Client: My target is the S23 ribosomal protein from Bacteria candidate phyla, possibly just one domain of it: MFDFEQFPVYQKSEHYYAQALKILSNPKIDKNLKDQLKRASLSIVLNIAEGAGKYAKNDKKNFYVISKGSVNECVAILRILKIEGLIAEESFKVCYDLLLEIAKMLSGLINSMIQGDNRK

The starting design is a 116-residue nanobody: EVKLVESGGGLVQPGGSLRLSCAASGSKFLFVLMGWYRQTPGKQRDLVADIDLNGFGSYGDSVKGRFTISRDNTKNTVYLQMNSLKPEDTAVYYCYGLFANGREYWGQGTQVTVSS

In silico complex, binder last:
């Protein structure tokens, strides 16, 4: 088992990805929008894993920042699906709450990389 | 043919507990997401809880802290432990499964009635 597989934020991002697959099962959603949601959702997961594999804190931070940007992209797409009436309210809330928690965890990691730079 | 078979429903008093089970048959593959939805007459199915392959679960707001979802991947089975049951939990509970390719499966439903 690789170390990143045990990170709580990584595990939560995989769970969010499973929830995204459920949303993507709706055949009424435009294919381009499905592709965008899938790419952004996968980007959250992959950038956490890649950041965990970096040695330098600044390199780790950069990947976690990219992952957090992908969280925002997912939220925006989910809000568009809500506007279009293509996502159930409870499914939206489950994904939104997961993404919010992931964003909080990523912010904590990013901040620890900045404060850790002041270490010796 | 892939089938989801629920068990464990029934009549229970307020404050009581029930454990639902749902076994998948006819599939060599595990569902990436399994879970439970419930429906009262005249309403849409609402998420109760779901759980991914790694055991990470999500819960509807009305059941958080009272219900616990779990799964046994060796038996392709999902469980719902329902504690502190309320009359508002009365519904037909449906097992749900999602494969990675987006195919969804539903059970036939099991009645849970919470009444004194």
């Amino acid at each position: 088992m690789f170390d990143f597989e045990q990170f709580p934020v990584y595990q939560k991002s995989e769970h969010y990805y499973a929830q995204a697959l459920k949303i993507l099962s709706n055949p009424k959603i435009d294919k381009n929008l499905k592709d965008q949601l899938k790419r952004a959702s996968l980007s959250i997961v992959l950038n956490i894993a890649e950041g965990a594999g970096k040695y330098a804190k600044n390199d780790k931070k950069n990947f976690y920042v990219i992952s957090k940007g992908s969280v925002n992209e997912c939220v925006a797409i989910l809000r568009i699906l809500k506007i279009e009436g293509l996502i159930a309210e409870e499914s939206f809330k489950v994904c939104y709450d997961l993404l919010l928690e992931i964003a909080k965890m990523l912010s904590g990691l990013i901040n620890s990389m900045i404060q850790g730079d002041n270490r010796k | 043919e892939v089938k989801l078979v629920e068990s464990g429903g029934g009549l229970v008093q307020p404050g009581g507990s029930l454990r639902l089970s749902c076994a998948a048959s006819g599939s060599k593959f595990l569902f990436v997401l399994m879970g439970w939805y419930r429906q009262t007459p005249g309403k849409q199915r609402d998420l109760v809880a779901d759980i991914d392959l790694n055991g990470f679960g999500s819960y509807g707001d009305s059941v958080k802290g009272r219900f616990t979802i779990s799964r046994d991947n060796t038996k392709n089975t999902v469980y719902l432990q329902m504690n502190s049951l309320k009359p508002e939990d009365t519904a037909v509970y449906y097992c749900y499964g999602l494969f990675a390719n987006g195919r969804e499966y539903w059970g036939q439903g099991t009645q849970v009635t919470v009444s004194s």

How does it sit on the target?

Consultant: Both the structures and the effects of mutations come from prediction, with nothing measured. Numbering runs sequentially along each chain, without an antibody scheme.

The nanobody lies against a helical surface. In CDR2, Asp52, Phe56 and Ser58 surround target His15, while Asp50 and Asn54 hydrogen-bond to target Gln19 and Glu14, respectively. Binder Leu33, Tyr37, Tyr96 and Leu98 gather around target Lys22, and Glu104 rests on target Ser25. In the framework, Asp61 pairs with target Lys93, and Asp46 lies near the target's like-charged Glu90. Each candidate is compared with its parent, the best design so far.

Client: Is there any binding benefit from Phe56His + Leu98Met?

Consultant: None; the pair is a predicted liability. In CDR2, Phe56 lies against target His15, whereas His56 makes a backbone hydrogen bond there and packs and hydrogen-bonds with target Gln11. In CDR3, Met98 keeps leucine's contacts with target Leu21 and Lys22, but binder Tyr96 loses its packing on that lysine. Either mutation could be responsible.

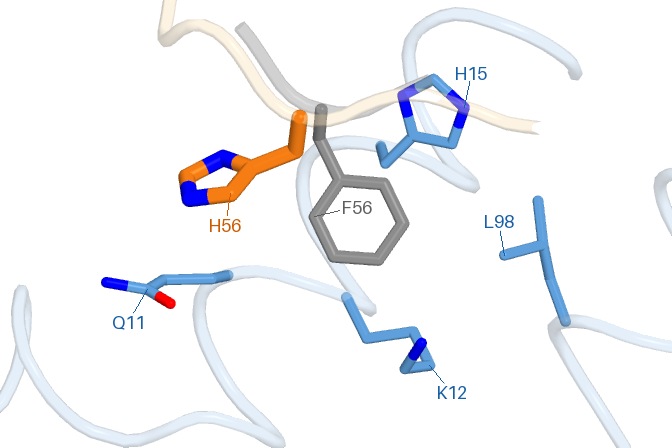
Phe56His, with the old side chain gray, the new one orange, and target Gln11, Lys12, His15 and Leu98 blue. These views use one predicted model apiece and draw its polar contacts as dashes; some don't hold up in repeat predictions, and the text doesn't count them.

Client: After Val32Pro + Leu33Lys, does the binder attach better?

Consultant: No, it is predicted to attach far less well, with no reliable pose. In the parent's CDR1, Val32 grazes target Ala18 and Leu21, and Leu33 leans on target Lys22. Proline may distort the loop, and the new lysine may repel the target's.

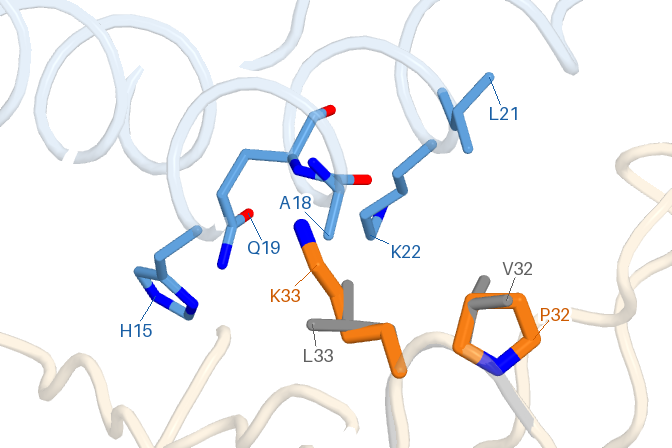
Val32Pro + Leu33Lys laid onto the parent's pose, with target Ala18, Leu21 and Lys22.

Client: Should Tyr96Trp be avoided?

Consultant: Not necessarily; it is neutral in the prediction. Either ring at this CDR3 position lies against target Lys22, so the larger one appears to add nothing. The parent keeps tyrosine.

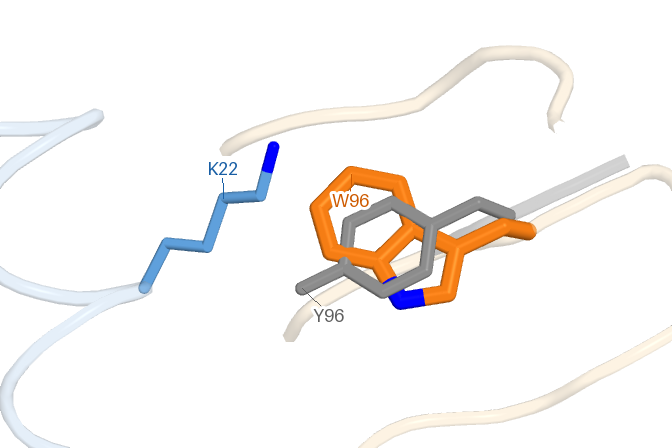
Tyr96Trp beside target Lys22.

Client: What is the expected effect of Gly102Ser?

Consultant: It is expected to enhance binding. Glycine in CDR3 only brushes target Ser25. Serine packs against it and hydrogen-bonds to the backbone of target Leu21, so a small hydroxyl side chain seems to anchor the loop. This candidate becomes the parent.

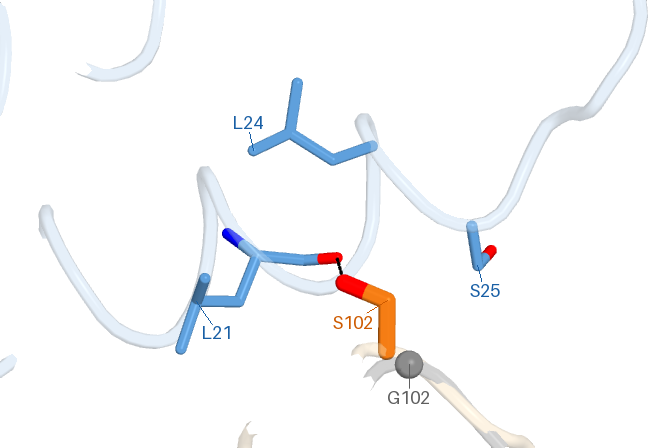
Gly102Ser with target Leu21, Leu24 and Ser25.

Client: Does Asp50His + Ala100Arg favor or disfavor binding?

Consultant: It strongly disfavors predicted binding, and no dependable pose emerges. The parent's Asp50 hydrogen-bonds to target Gln19 and forms a salt bridge with target Lys22, while Ala100 in CDR3 hardly reaches target Leu21. Removing an acid and adding a bulky base may suit this lysine-bearing patch poorly, though the two effects cannot be separated.

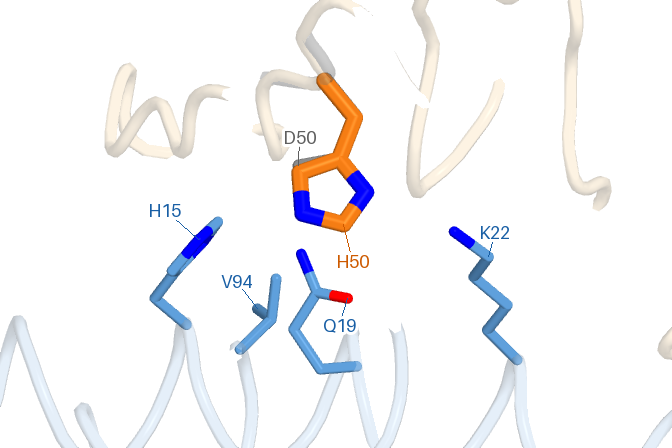
Asp50His laid onto the parent's pose, with target His15, Gln19, Lys22 and Val94.

Client: Any benefit from Phe56Leu + Ser58Thr?

Consultant: Yes, a predicted benefit, and both carry forward. Leu56 keeps the packing and backbone hydrogen bond with target His15, while giving up phenylalanine's contact with target Lys12. Thr58 preserves serine's hydrogen bond to His15 and also reaches target Val94. Its extra methyl group is a plausible contributor, though neither mutation is isolated. The gain comes despite binder Leu33 losing contact with target Lys22.

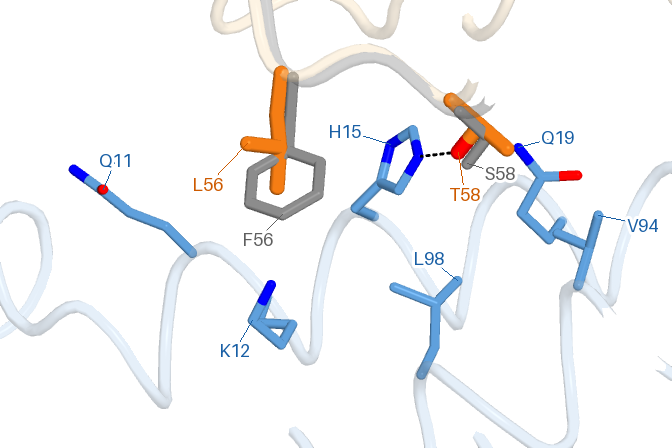
Phe56Leu + Ser58Thr with target Lys12, His15 and Val94.

Client: Does the binder attach better after Thr58Ile + Ser102Leu?

Consultant: No, its modelled attachment is much poorer. Ile58 packs against target His15 and the target's own Leu98, losing threonine's hydrogen bond and its contact with target Val94. Leu102 touches target Leu21, Leu24 and Ser25 but lacks serine's bond to the Leu21 backbone. Greasy contact apparently cannot replace one or both hydroxyls.

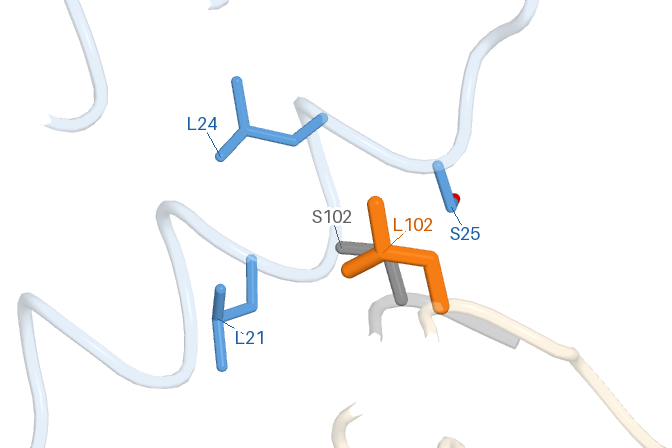
Ser102Leu with target Leu21, Leu24 and Ser25.

Client: Should I avoid Asp52Ser + Asn54Arg?

Consultant: Yes, predicted binding drops sharply. Asp52 packs and hydrogen-bonds with target His15, which Ser52 scarcely reaches here. Arg54 replaces asparagine's hydrogen bond to target Glu14 with a salt bridge, lies against target Gln11 and bonds to the backbone of target Glu5. These additions may come at the expense of the hold on His15.

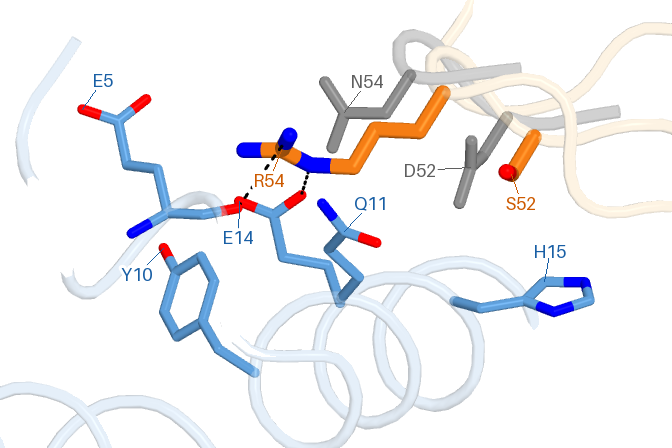
Asp52Ser + Asn54Arg with target Glu5, Gln11, Glu14 and His15.

Client: What should I expect from Asp52Ser + Phe99Leu?

Consultant: The pair is expected to enhance binding, and it joins the parent. This time Ser52 retains aspartate's packing and hydrogen bond with target His15. Binder Asn54 gains a bond to the backbone of target Gln11, Leu56 settles against that glutamine, and Leu33 regains target Lys22. Position 99 in CDR3 has no lasting target contact with either side chain, so any contribution is probably indirect. The contrast suggests that the previous candidate suffers from Arg54, alone or combined with Ser52.

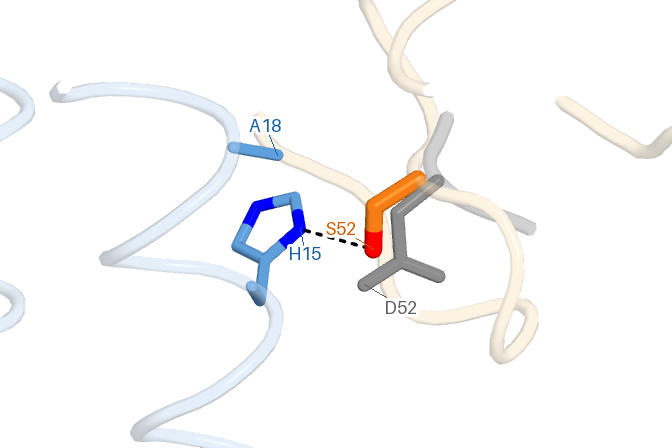
Asp52Ser with target His15 and Ala18.

Client: Comment on whether Asn54Gly favors binding.

Consultant: It disfavors binding in the prediction. Asn54 hydrogen-bonds to target Glu14 and the backbone of target Gln11, whereas glycine makes no stable contact. Losing those bonds probably loosens this part of CDR2.

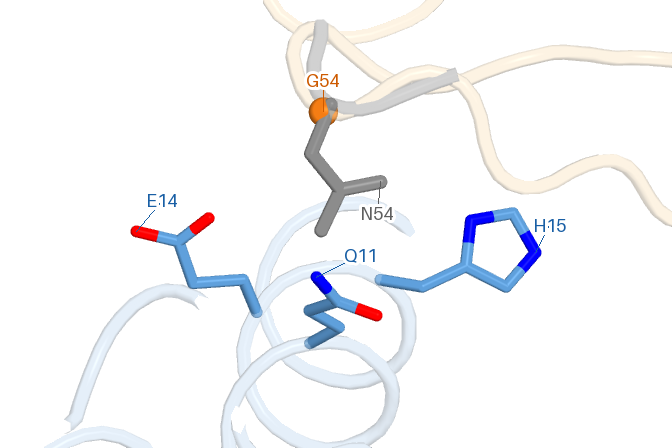
Asn54Gly with target Gln11, Glu14 and His15.

Client: Does Tyr96Asp bring any benefit?

Consultant: None; it is a computed liability. Aspartate trades tyrosine's packing on target Lys22 for a salt bridge. Binder Leu56 picks up target Lys12, but Glu104 loses its hydrogen bond and packing with target Ser25. Since tryptophan is tolerated, a ring against the lysine seems more useful here than an opposite charge.

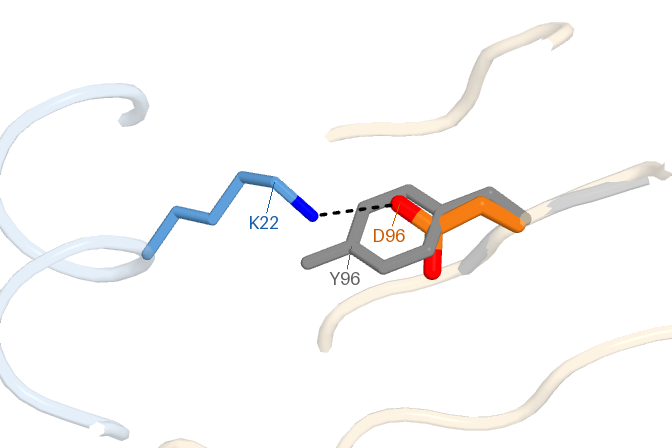
Tyr96Asp beside target Lys22.

Client: Is attachment better with Gly57Thr + Asn101Ser?

Consultant: No, it is predicted to be far weaker. Before and after, position 57 in CDR2 only skims target His15, and position 101 in CDR3 has no consistent contact. The losses lie elsewhere: binder Leu56's backbone hydrogen bond with His15, and Glu104's salt bridge with target Lys22. Glycine may allow a backbone shape that its neighbor needs, though Asn101Ser could also matter.

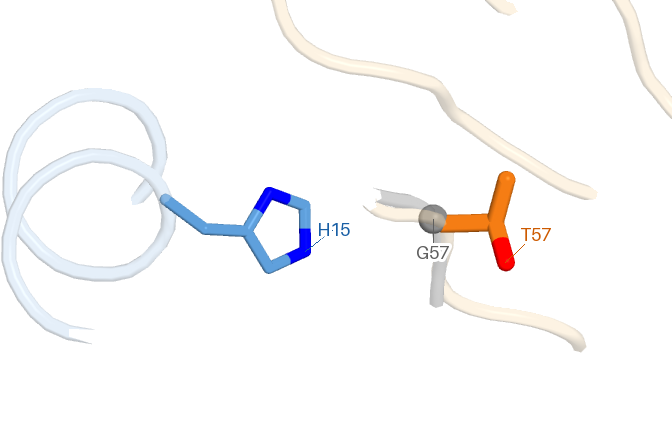
Gly57Thr beside target His15.

Client: Is Arg103Glu one to avoid?

Consultant: Not necessarily; predicted binding is about the same. Neither side chain at this CDR3 position steadily engages the target, which may be why reversing the charge matters so little. Arginine stays.

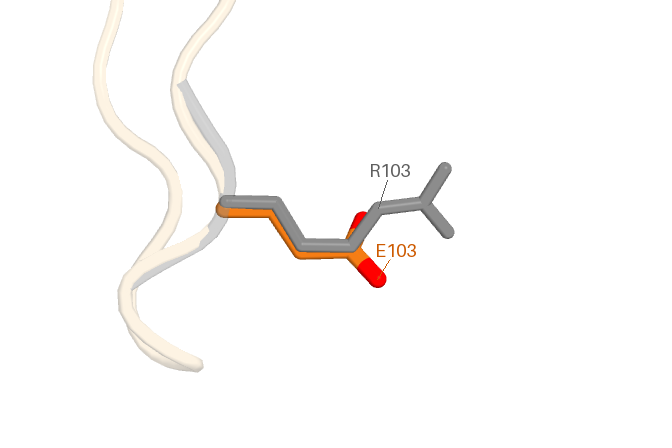
Arg103Glu, with no target residue near enough to draw.

Client: What is the expected effect of Asp50Ser + Ser52Tyr?

Consultant: It is expected to diminish binding greatly, leaving no trustworthy pose. In the parent, Asp50 bonds to target Gln19 and Ser52 to target His15. Serine may fall short of the glutamine, and tyrosine may crowd the histidine.

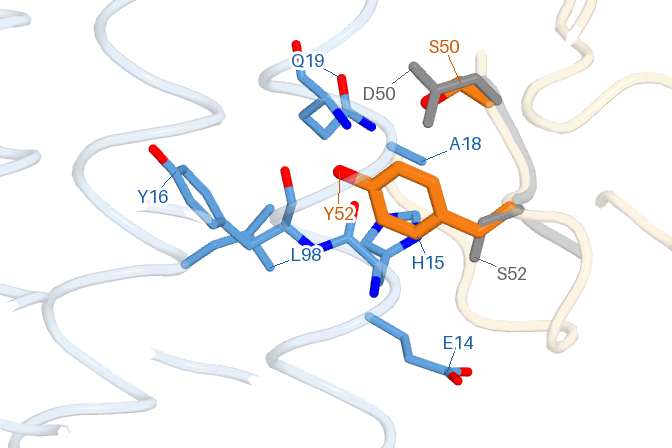
Asp50Ser + Ser52Tyr laid onto the parent's pose, with target His15, Ala18 and Gln19.

Client: Does Leu33Val + Asp50Glu favor or disfavor binding?

Consultant: It heavily disfavors modelled binding. Leu33 spans target Ala18, Gln19 and Lys22, while the shorter valine reaches only Ala18. Glu50 keeps the bond to Gln19 and forms a salt bridge with Lys22, but binder Glu104 loses its own bridge to that lysine. Framework Leu47 gains packing on target Glu90. Both mutations conserve chemistry, so side-chain length probably matters at one or both sites.

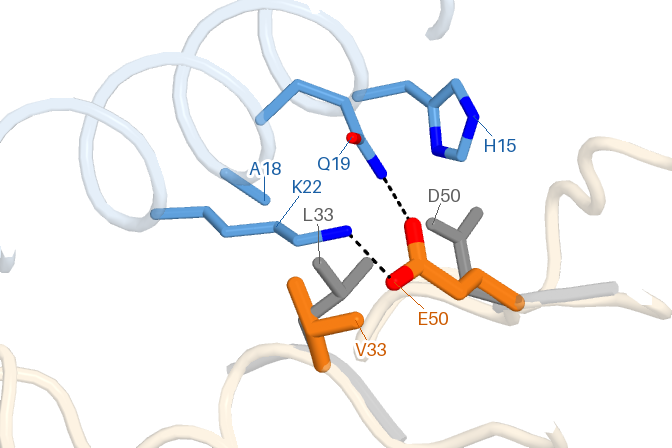
Leu33Val + Asp50Glu with target Ala18, Gln19 and Lys22.

Client: Any binding benefit from Leu56Ser?

Consultant: None; it is a major predicted liability, and the binder cannot be placed with confidence. Leu56 covers target Gln11 and His15 and makes a backbone hydrogen bond with the latter. Serine is probably too small and polar to supply that packing.

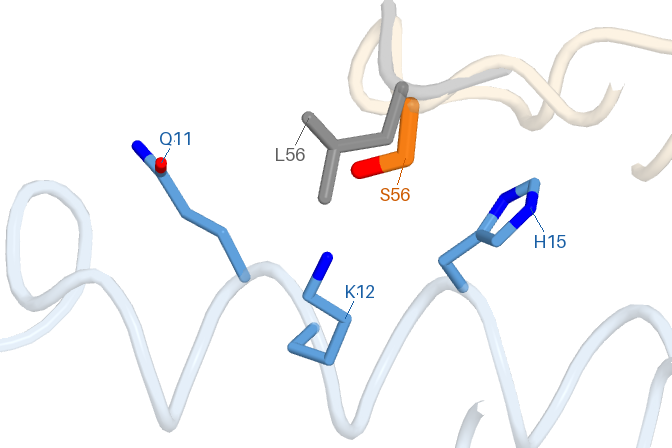
Leu56Ser laid onto the parent's pose, with target Gln11, Lys12 and His15.

Client: After Asp50Tyr, does the binder attach better?

Consultant: No, it is expected to attach far less well, with no convincing pose. A bulky ring replaces the small acid that bonds to target Gln19, plausibly breaking that bond and crowding the interface.

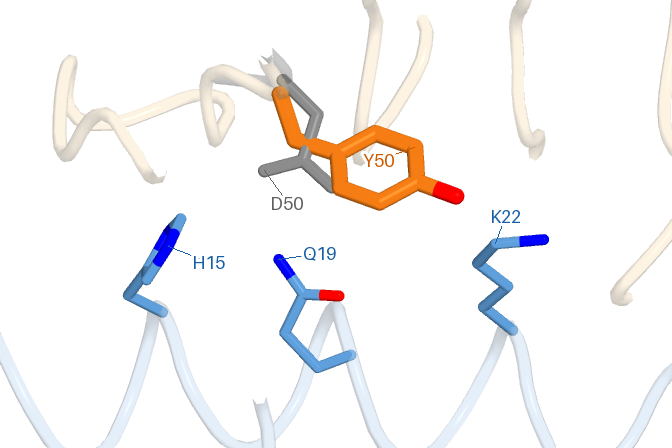
Asp50Tyr laid onto the parent's pose, with target His15, Gln19 and Lys22.

Client: Which design comes out best overall?

Consultant: The one carrying Asp52Ser + Phe56Leu + Ser58Thr + Phe99Leu + Gly102Ser. Its predicted binding is far better than the starting design's, and its interface is modelled with confidence. Its sequence is: EVKLVESGGGLVQPGGSLRLSCAASGSKFLFVLMGWYRQTPGKQRDLVADISLNGLGTYGDSVKGRFTISRDNTKNTVYLQMNSLKPEDTAVYYCYGLLANSREYWGQGTQVTVSS

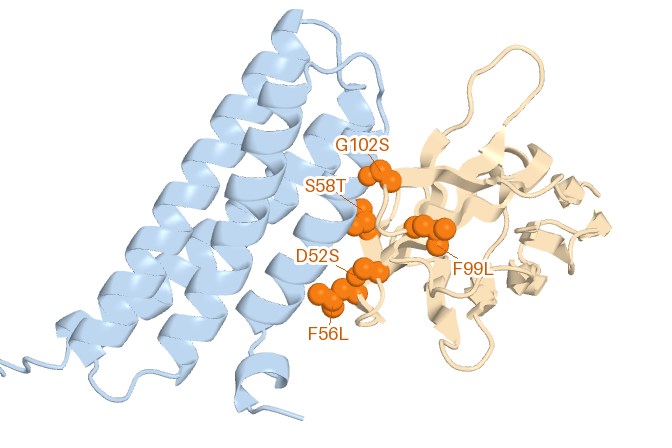
The whole final complex, with the target pale blue, the binder pale orange and side chains that differ from the start as orange spheres.

Client: What does this target want from a binder?

Consultant: The predictions favor a close fit around target His15 and Lys22. At His15, that means small hydroxyl side chains at binder positions 52 and 58, with hydrophobic leucine at 56. On either side, binder Asn54 bonds to target Gln11 and Glu14, and Asp50 to target Gln19. Every candidate that replaces Asp50 fares much worse, although only tyrosine is tried alone.

Around target Lys22, they favor packing from binder Leu33, Leu98 and an aromatic ring at 96, with Tyr37 and Glu104 as polar partners. Serine at 102 adds a bond to the backbone of target Leu21.

They argue against bulk at 50, glycine at 54, serine at 56 and aspartate at 96. Paired mutations also cast doubt on shortening or charging Leu33, placing large residues at 52 or 54, replacing Gly57, and exchanging the hydroxyls at 58 and 102 for hydrocarbon. A new salt bridge is no assurance of better predicted binding when existing packing and hydrogen bonds are lost along the way.